# Reshaping a minibinder against Vibrio Immunity protein 26

The target is Immunity protein 26 from Vibrio, or possibly one domain of it.

Target sequence: MSRNWKPGNIVEIPLKNGIYAYGVIIESPLIAFSTLYFSEPQTEFDTLFNELSFKIWVMKHAISKRHWKVVGHIDVDIEKPVFYKFDLIPKRYSHYFDDQEVESSLDECIGLECAAVWDPEHVEERLFAVNLGKESIWEKSLRAENRA

Starting binder sequence: HEERKRRKLRKLLEKFKRLFEELQRALKEGASTEEIRKLLRKLDKVSNKILRFVRDFDDDDDDDDDDEERKLFKKFFEYQADIQKIAISIEARQ

In silico complex, binder last:
């Protein structure tokens, strides 16, 4: 449907201080991000996503004239993650995968990404922090052990 | 139609914003634990609808969103993270 959100499309994400990060679309709105960062734009993508940092849902406007641009395409078979959900009332954890929720414990959710949709600015903040070996405050806030 | 879906999502985001602002006022005014829990239940319900809609959403790859819509999405993300702080405050005080 969307030319920008075609699976396998590669997005280039300019960060502060002239650093570039890269994501690849698994399926709209799911993007996987490379562990690699660069001081200049890249044109070779064959090995860029061999190691992945994180996979999250991203708001659709992140790929637009004003934000991230599609710069390439690769055919990769990247495994979709199991997310966790946390309901406040009643306080309840669940695993979320392919529109199915399965009630679970906190312990079973540790290490999973939260089923949240990220705007591009907070993704950029997270990417920049990870490049420095740090955790963004939003990444920390959304860890399963920090919700209850 | 994509136009109908976008309008529905906009309405959900606006409802979420109104409920979150109501929650903030209720906390500032010292509302009861039960009143806060009612607001949190409404926020959870709307949040789940938004998340489901975004997952089932057909992409509008050629449309630029307006500045107000972008602000609503950014606020929604922050609310997803910030609600935890409010829930912790409720357990500690009320």
């Amino acid at each position: 449907m969307s030319r920008n959100w075609k699976p396998g499309n590669i997005v280039e994400i300019p960060l502060k201080n002239g650093i570039y990060a890269y994501g690849v679309i698994i399926e709209s709105p799911l993007i996987a991000f490379s562990t690699l960062y660069f001081s200049e734009p890249q044109t070779e993508f064959d090995t860029l996503f061999n190691e992945l940092s994180f996979k999250i849902w991203v708001m659709k406007h992140a790929i637009s004239k004003r934000h991230w641009k599609v710069v390439g395409h690769i055919d990769v078979d990247i495994e979709k993650p199991v997310f966790y959900k946390f309901d406040l009332i009643p306080k309840r954890y669940s695993h979320y995968f392919d529109d199915q929720e399965v009630e679970s414990s906190l312990d079973e959710c540790i290490g999973l990404e939260c089923a949240a949709v990220w705007d591009p600015e907070h993704v950029e903040e997270r990417l920049f922090a990870v490049n420095l070996g740090k955790e963004s405050i939003w990444e920390k806030s959304l860890r399963a052990e920090n919700r209850a | 139609h994509e136009e109908r879906k976008r309008r529905k999502l906009r309405k959900l985001l606006e409802k979420f914003k109104r409920l979150f602002e109501e929650l903030q006022r209720a906390l500032k005014e010292g509302a009861s634990t039960e009143e806060i829990r009612k607001l949190l239940r409404k926020l959870d319900k709307v949040s789940n609808k938004i998340l489901r809609f975004v997952r089932d959403f057909d992409d509008d790859d050629d449309d630029d969103d307006d500045d107000e819509e972008r602000k609503l999405f950014k606020k929604f993300f922050e609310y997803q993270a910030d609600i935890q702080k409010i829930a912790i405050s409720i357990e500690a005080r009320q």

All structures here are predicted, and all changes in binding are computed from them rather than measured.

## 1. R41A + E91R

Binder Arg41 rests against target Ile89, and binder Glu91 forms a salt bridge with target Lys91. The substitutions are expected to make little difference, so the starting design stays. Ala41 only grazes Ile89, and the charge reversal removes the bridge. New polar contacts from the binder's loop may offset these losses.

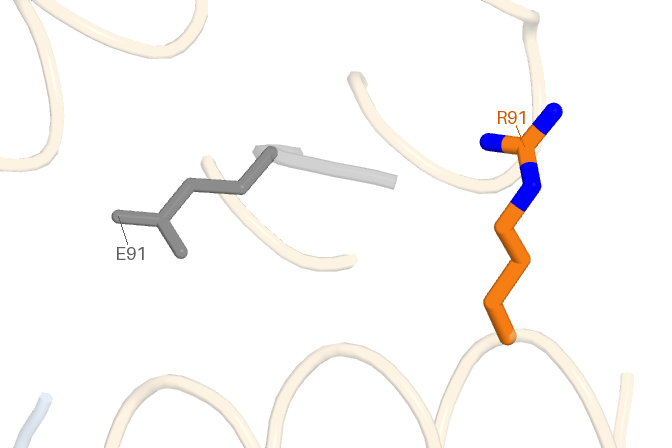
E91R, with the old binder laid onto the new pose, the old side chain gray and the new one orange; target residues, blue in other close-ups, are too distant to appear. Only one of the repeated predictions is pictured each time, with dashes for its possible hydrogen bonds; the text goes by what most predictions agree on, which may be fewer bonds.

## 2. D61H + F77L

Binder Asp61 brushes the target's N-terminal segment, while binder Phe77, on helix 3, nestles among target Trp118, His122, Trp138 and Leu142. This variant is expected to hurt badly and is dropped. Its placement on the target is uncertain, so contacts cannot explain the result, and neither substitution can be blamed alone.

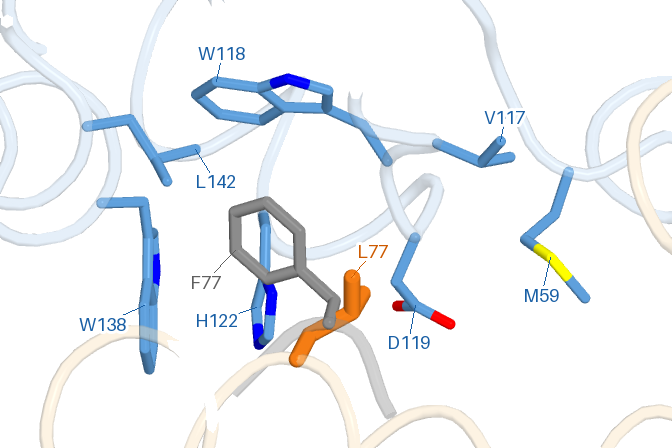
F77L, with target residues including Trp118, His122, Trp138 and Leu142.

## 3. L40I + D59P

Binder Leu40, on helix 2, lies against target Leu88 and Ile89, and Asp59 in the binder's loop just reaches target Ser2. The pair is expected to help, and the variant becomes the best design so far. Ile40 keeps the same partners, Pro59 settles against target Lys60, and binder Arg55 and Asp58 gain hydrogen bonds. Proline may steady the loop by restricting its backbone, though its effect is not isolated.

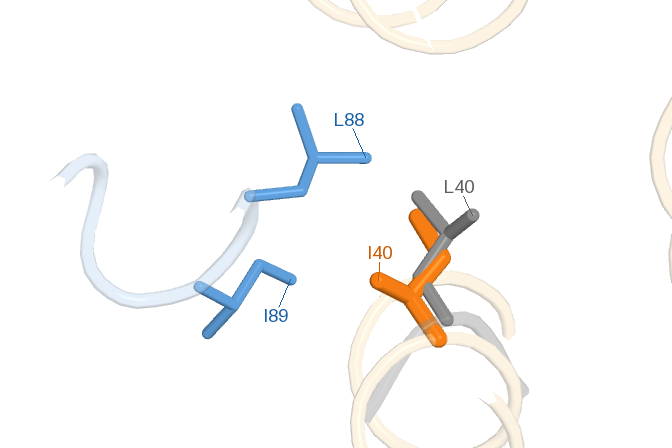
L40I beside target Leu88 and Ile89.

## 4. F73L + I83Q

On the binder's helix 3, Phe73 touches target Met59 and His61, and Ile83 touches target Leu88. Predicted binding stays about level, and neither substitution is kept. Leu73 reaches both of the ring's partners, suggesting that an aromatic group is dispensable here. Gln83 trades a nonpolar contact for a hydrogen bond to target Arg147.

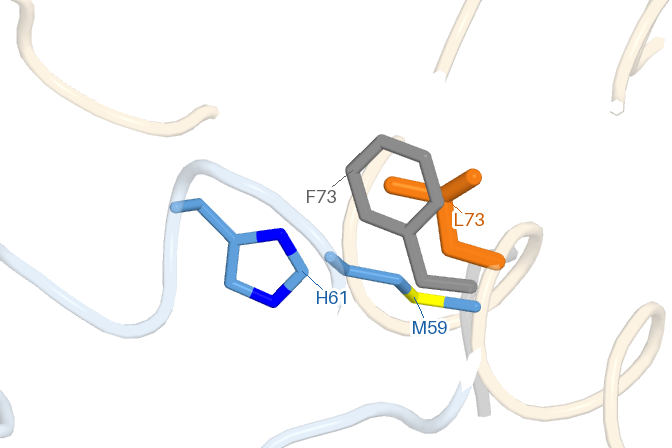
F73L beside target Met59 and His61.

## 5. R52L + D56E

Near the end of the binder's helix 2, Arg52 has no lasting target contact and Asp56 skims target Lys60. These substitutions are expected to hurt and are discarded. Neither new residue gains a partner, while farther away binder Lys74 and Gln80 lose packing against target Glu121 and Ala116, respectively. The local contacts offer no explanation.

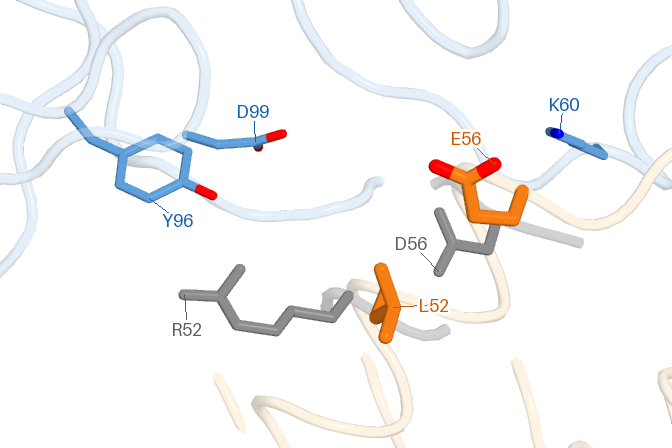
D56E and R52L, with target Lys60, Tyr96 and Asp99.

## 6. D56E + D58S + D62F + A87L

Binder Asp58 hydrogen-bonds to the backbone of target Met1 and Ser2, and binder Ala87 touches target Leu88. Binder Asp56 and Asp62 only graze target Lys60 and Lys65, respectively. The set is expected to hurt considerably and is not kept.

Glu56 has no steady partner, and Ser58 bonds to target Ser28 instead. Phe62 meets target Lys60 and His61, and Leu87 adds target Phe86 and Lys91. Binder Asp61 also releases target Arg3, so the added packing may not repay a looser hold on the target's N-terminus.

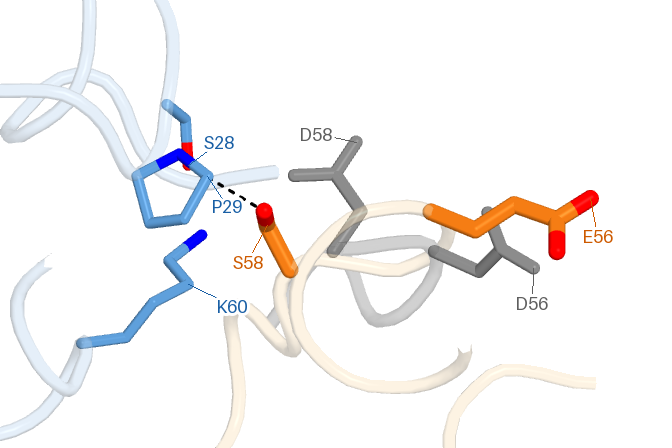
D58S and D56E, with the old binder laid onto the new pose, near target Ser28, Pro29 and Lys60.

## 7. R52D + D64W + K74H + Q80L

In the binder, Arg52 has no steady partner, Asp64 hydrogen-bonds to target Ser64 and Lys65, Lys74 forms a salt bridge with target Glu121, and Gln80 contacts target Ala116 and Arg147. Replacing them is expected to hurt severely, so the best design so far stands. No reliable binding arrangement emerges. Removing polar partners could contribute, but the cause is unresolved.

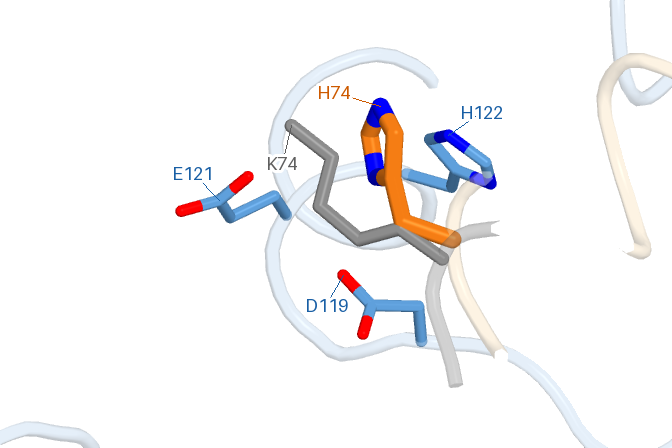
K74H, with target Asp119, Glu121 and His122.

## 8. F73E + Q84P

Binder Phe73 lies against target Met59 and His61, while binder Gln84 bonds to the backbone of target Asn146 and touches Arg147. Together the substitutions are expected to help, and both are carried forward.

Glu73 preserves the packing and adds a hydrogen bond to His61, plausibly because it combines a short nonpolar stem with a polar tip. Pro84 rests against Asn146 and Arg147, although proline often strains helices. Binder Val54 and Phe76 also gain contacts, and the credit cannot be divided.

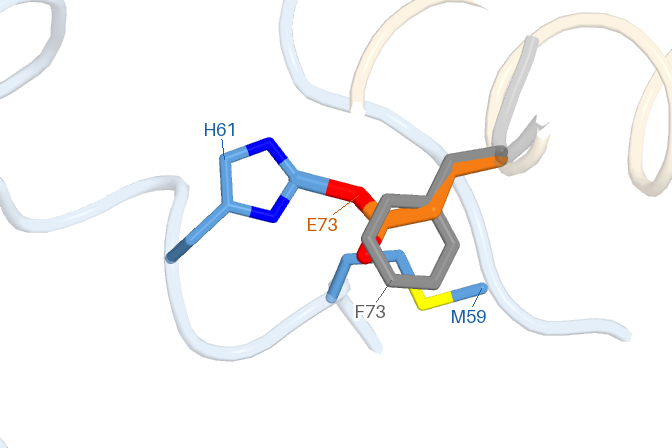
F73E beside target Met59 and His61.

## 9. L12A + D44E + N48D + D61E

In the binder, Leu12 on helix 1 has no steady target contact, Asp44 sits near the like charge of target Asp87, Asn48 hydrogen-bonds to target Lys85, and Asp61 engages target Ser2, Arg3 and Asn4. Expected to help, this variant becomes the best design so far.

Glu44 remains near Asp87, but its extra length probably enables its hydrogen bonds to the backbone of target Leu88 and Ile89. Asp48 forms a salt bridge with Lys85, despite lying near target Glu101. Glu61 retains the Arg3 bridge, and Ala12 stays out of contact. The helix 2 gains are a likely, though unisolated, explanation.

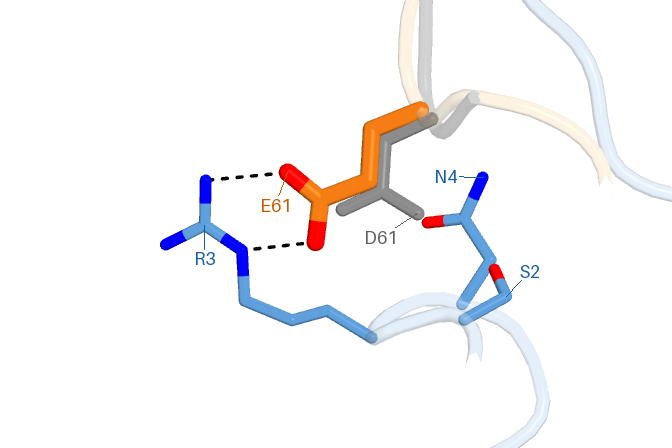
D61E, with target Ser2, Arg3 and Asn4.

## 10. R55I + R70I

Binder Arg55 touches target Pro29, hydrogen-bonds to Lys60 and Tyr96, and pairs with the charge of Asp99. Binder Arg70 brushes target His67. No appreciable change is expected, and both arginines stay. Ile55 retains only Pro29, while Ile70 meets target His61. Perhaps the lost polar bonds are worth little because water competes for them, or the new packing compensates.

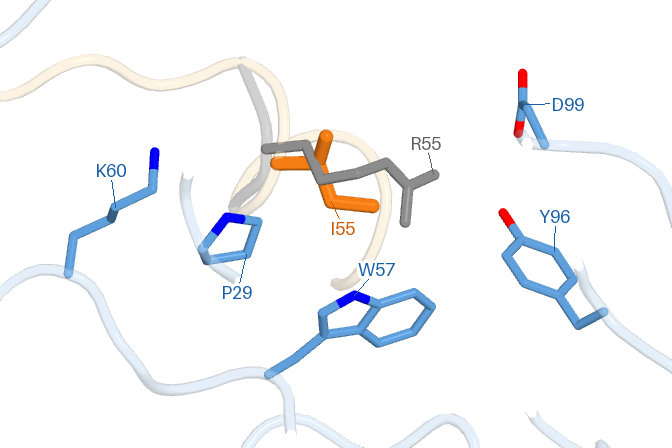
R55I, with target Pro29, Trp57, Lys60, Tyr96 and Asp99.

## 11. R70Q + Q80S

Binder Arg70 skims target His67, and binder Gln80 hydrogen-bonds through its backbone to target Arg147. The variant is expected neither to help nor to hurt and is set aside. Gln70 leans on target His61. Ser80 keeps the backbone bond, which may explain why the shorter side chain is tolerated.

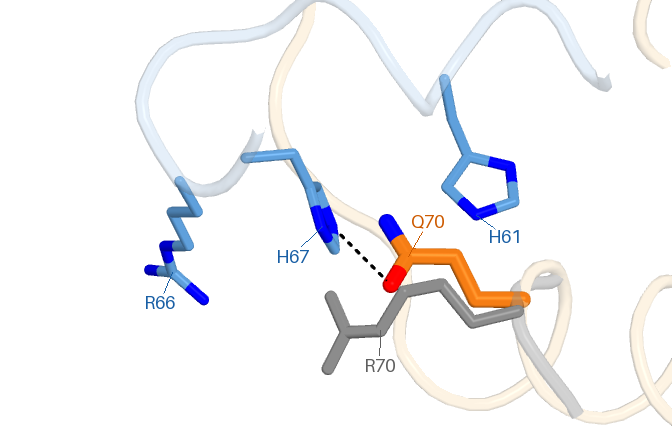
R70Q, with target His61, Arg66 and His67.

## 12. R70H + E73I

Binder Arg70 again starts at the edge of target His67, while binder Glu73 touches target Met59 and hydrogen-bonds to His61. This pair is expected to hurt greatly and is dropped.

Both new residues touch His61, and Ile73 keeps Met59, but the hydrogen bond disappears, as do backbone bonds from binder Val54 and Ala81. Earlier tolerance at position 70 points toward the loss of Glu73. However, phenylalanine and leucine both fitted at 73, so isoleucine's branched shape or His70 itself may also matter.

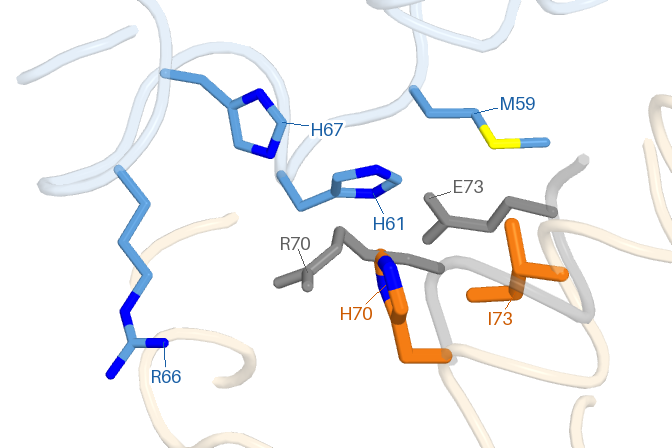
E73I and R70H, with target Met59, His61, Arg66 and His67.

## 13. F77D + A87V

Binder Phe77 sits among target Trp118, His122, Trp138 and Leu142, and binder Ala87 touches target Leu88. The substitutions are expected to hurt sharply, and neither is kept. Asp77 hydrogen-bonds to target Asp119 and His122 but leaves both tryptophans and Leu142. Val87 keeps Leu88 and adds target Ala148. Placing a charge in a largely nonpolar patch is the likeliest cost, though valine may contribute.

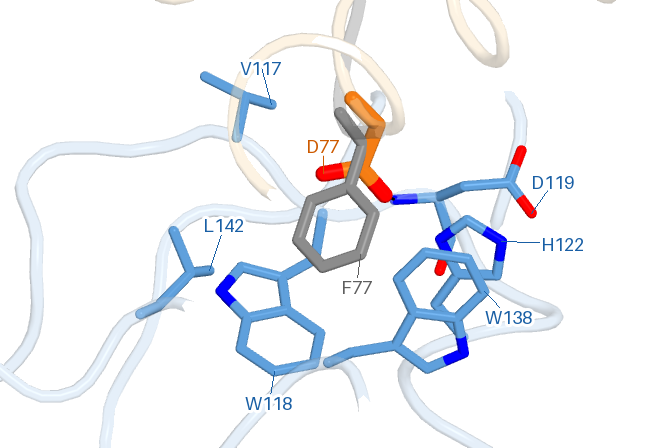
F77D, with target residues including Trp118, Asp119, His122 and Trp138.

## 14. R6H + R41K + D67R + F77L

Binder Arg6 and Asp67 graze target His61 and Arg66, respectively. Binder Arg41 touches target Ile89, and binder Phe77 occupies the target's tryptophan patch. Predicted binding hardly moves, so the best design so far is unchanged.

His6 and Arg67 have no lasting partners, Lys41 keeps Ile89, and Leu77 holds target Trp118 and His122. A smaller nonpolar residue thus seems tolerable here, suggesting that variant 2 suffered from D61H or from its different sequence background.

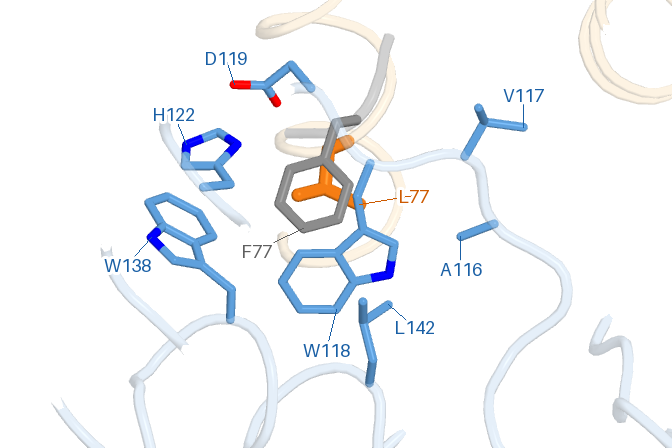
F77L, with target residues including Val117, Trp118, His122 and Trp138.

## 15. F77Y + Q80N

Binder Phe77 contacts the same patch, and the backbone of binder Gln80 bonds to target Arg147. The variant is expected to hurt substantially and is discarded. It cannot be placed reliably, leaving no contacts to interpret. Since serine was tolerated at 80, tyrosine's hydroxyl may fit the patch poorly, but asparagine cannot be cleared.

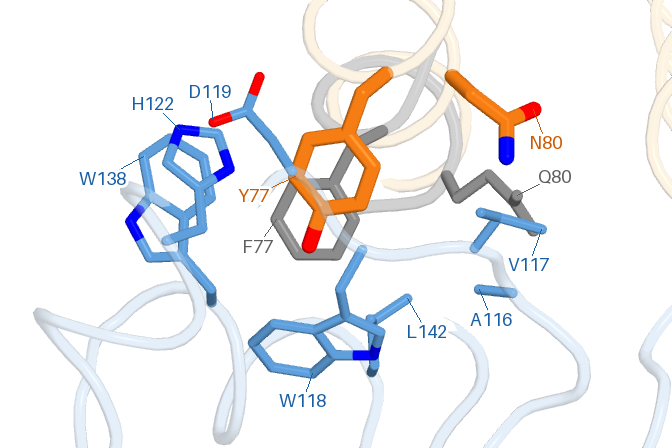
F77Y and Q80N, with target residues including Ala116, Trp118, His122 and Trp138.

## The final design and what the predictions favor

Variant 9 is the overall best and is predicted to bind far better than the start, with a confidently modelled interface. It carries L12A + L40I + D44E + N48D + D59P + D61E + F73E + Q84P.

Final binder sequence: HEERKRRKLRKALEKFKRLFEELQRALKEGASTEEIRKLIRKLEKVSDKILRFVRDFDPDEDDDDDDEERKLEKKFFEYQADIPKIAISIEARQ

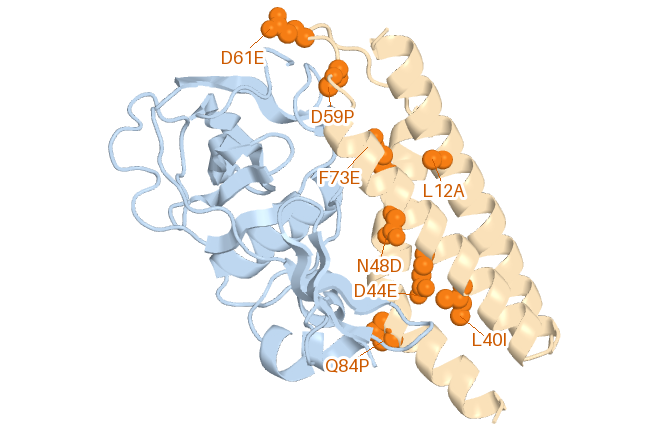
The final complex, with the target pale blue, the binder pale orange and side chains that differ from the start as orange spheres.

On the binder's helix 3, the predictions favor a nonpolar residue at 77, where phenylalanine reaches target Trp118, His122, Trp138 and Leu142. Nearby, Glu73 combines packing with a hydrogen bond to target His61, Lys74 pairs with target Glu121, and Pro84 rests against target Arg147.

On helix 2, they favor an aliphatic residue at 40 against target Leu88 and Ile89, glutamate at 44 to reach that segment's backbone, and aspartate at 48 facing target Lys85. In the loop, they favor Pro59, with acidic residues at 58 and 61 for target Lys60 and Arg3.

These preferences are inferred from combined substitutions. With that caution, the predictions argue against aspartate or tyrosine at binder position 77, replacing Glu73 with isoleucine, and trading the loop's acidic residues for neutral or bulky ones.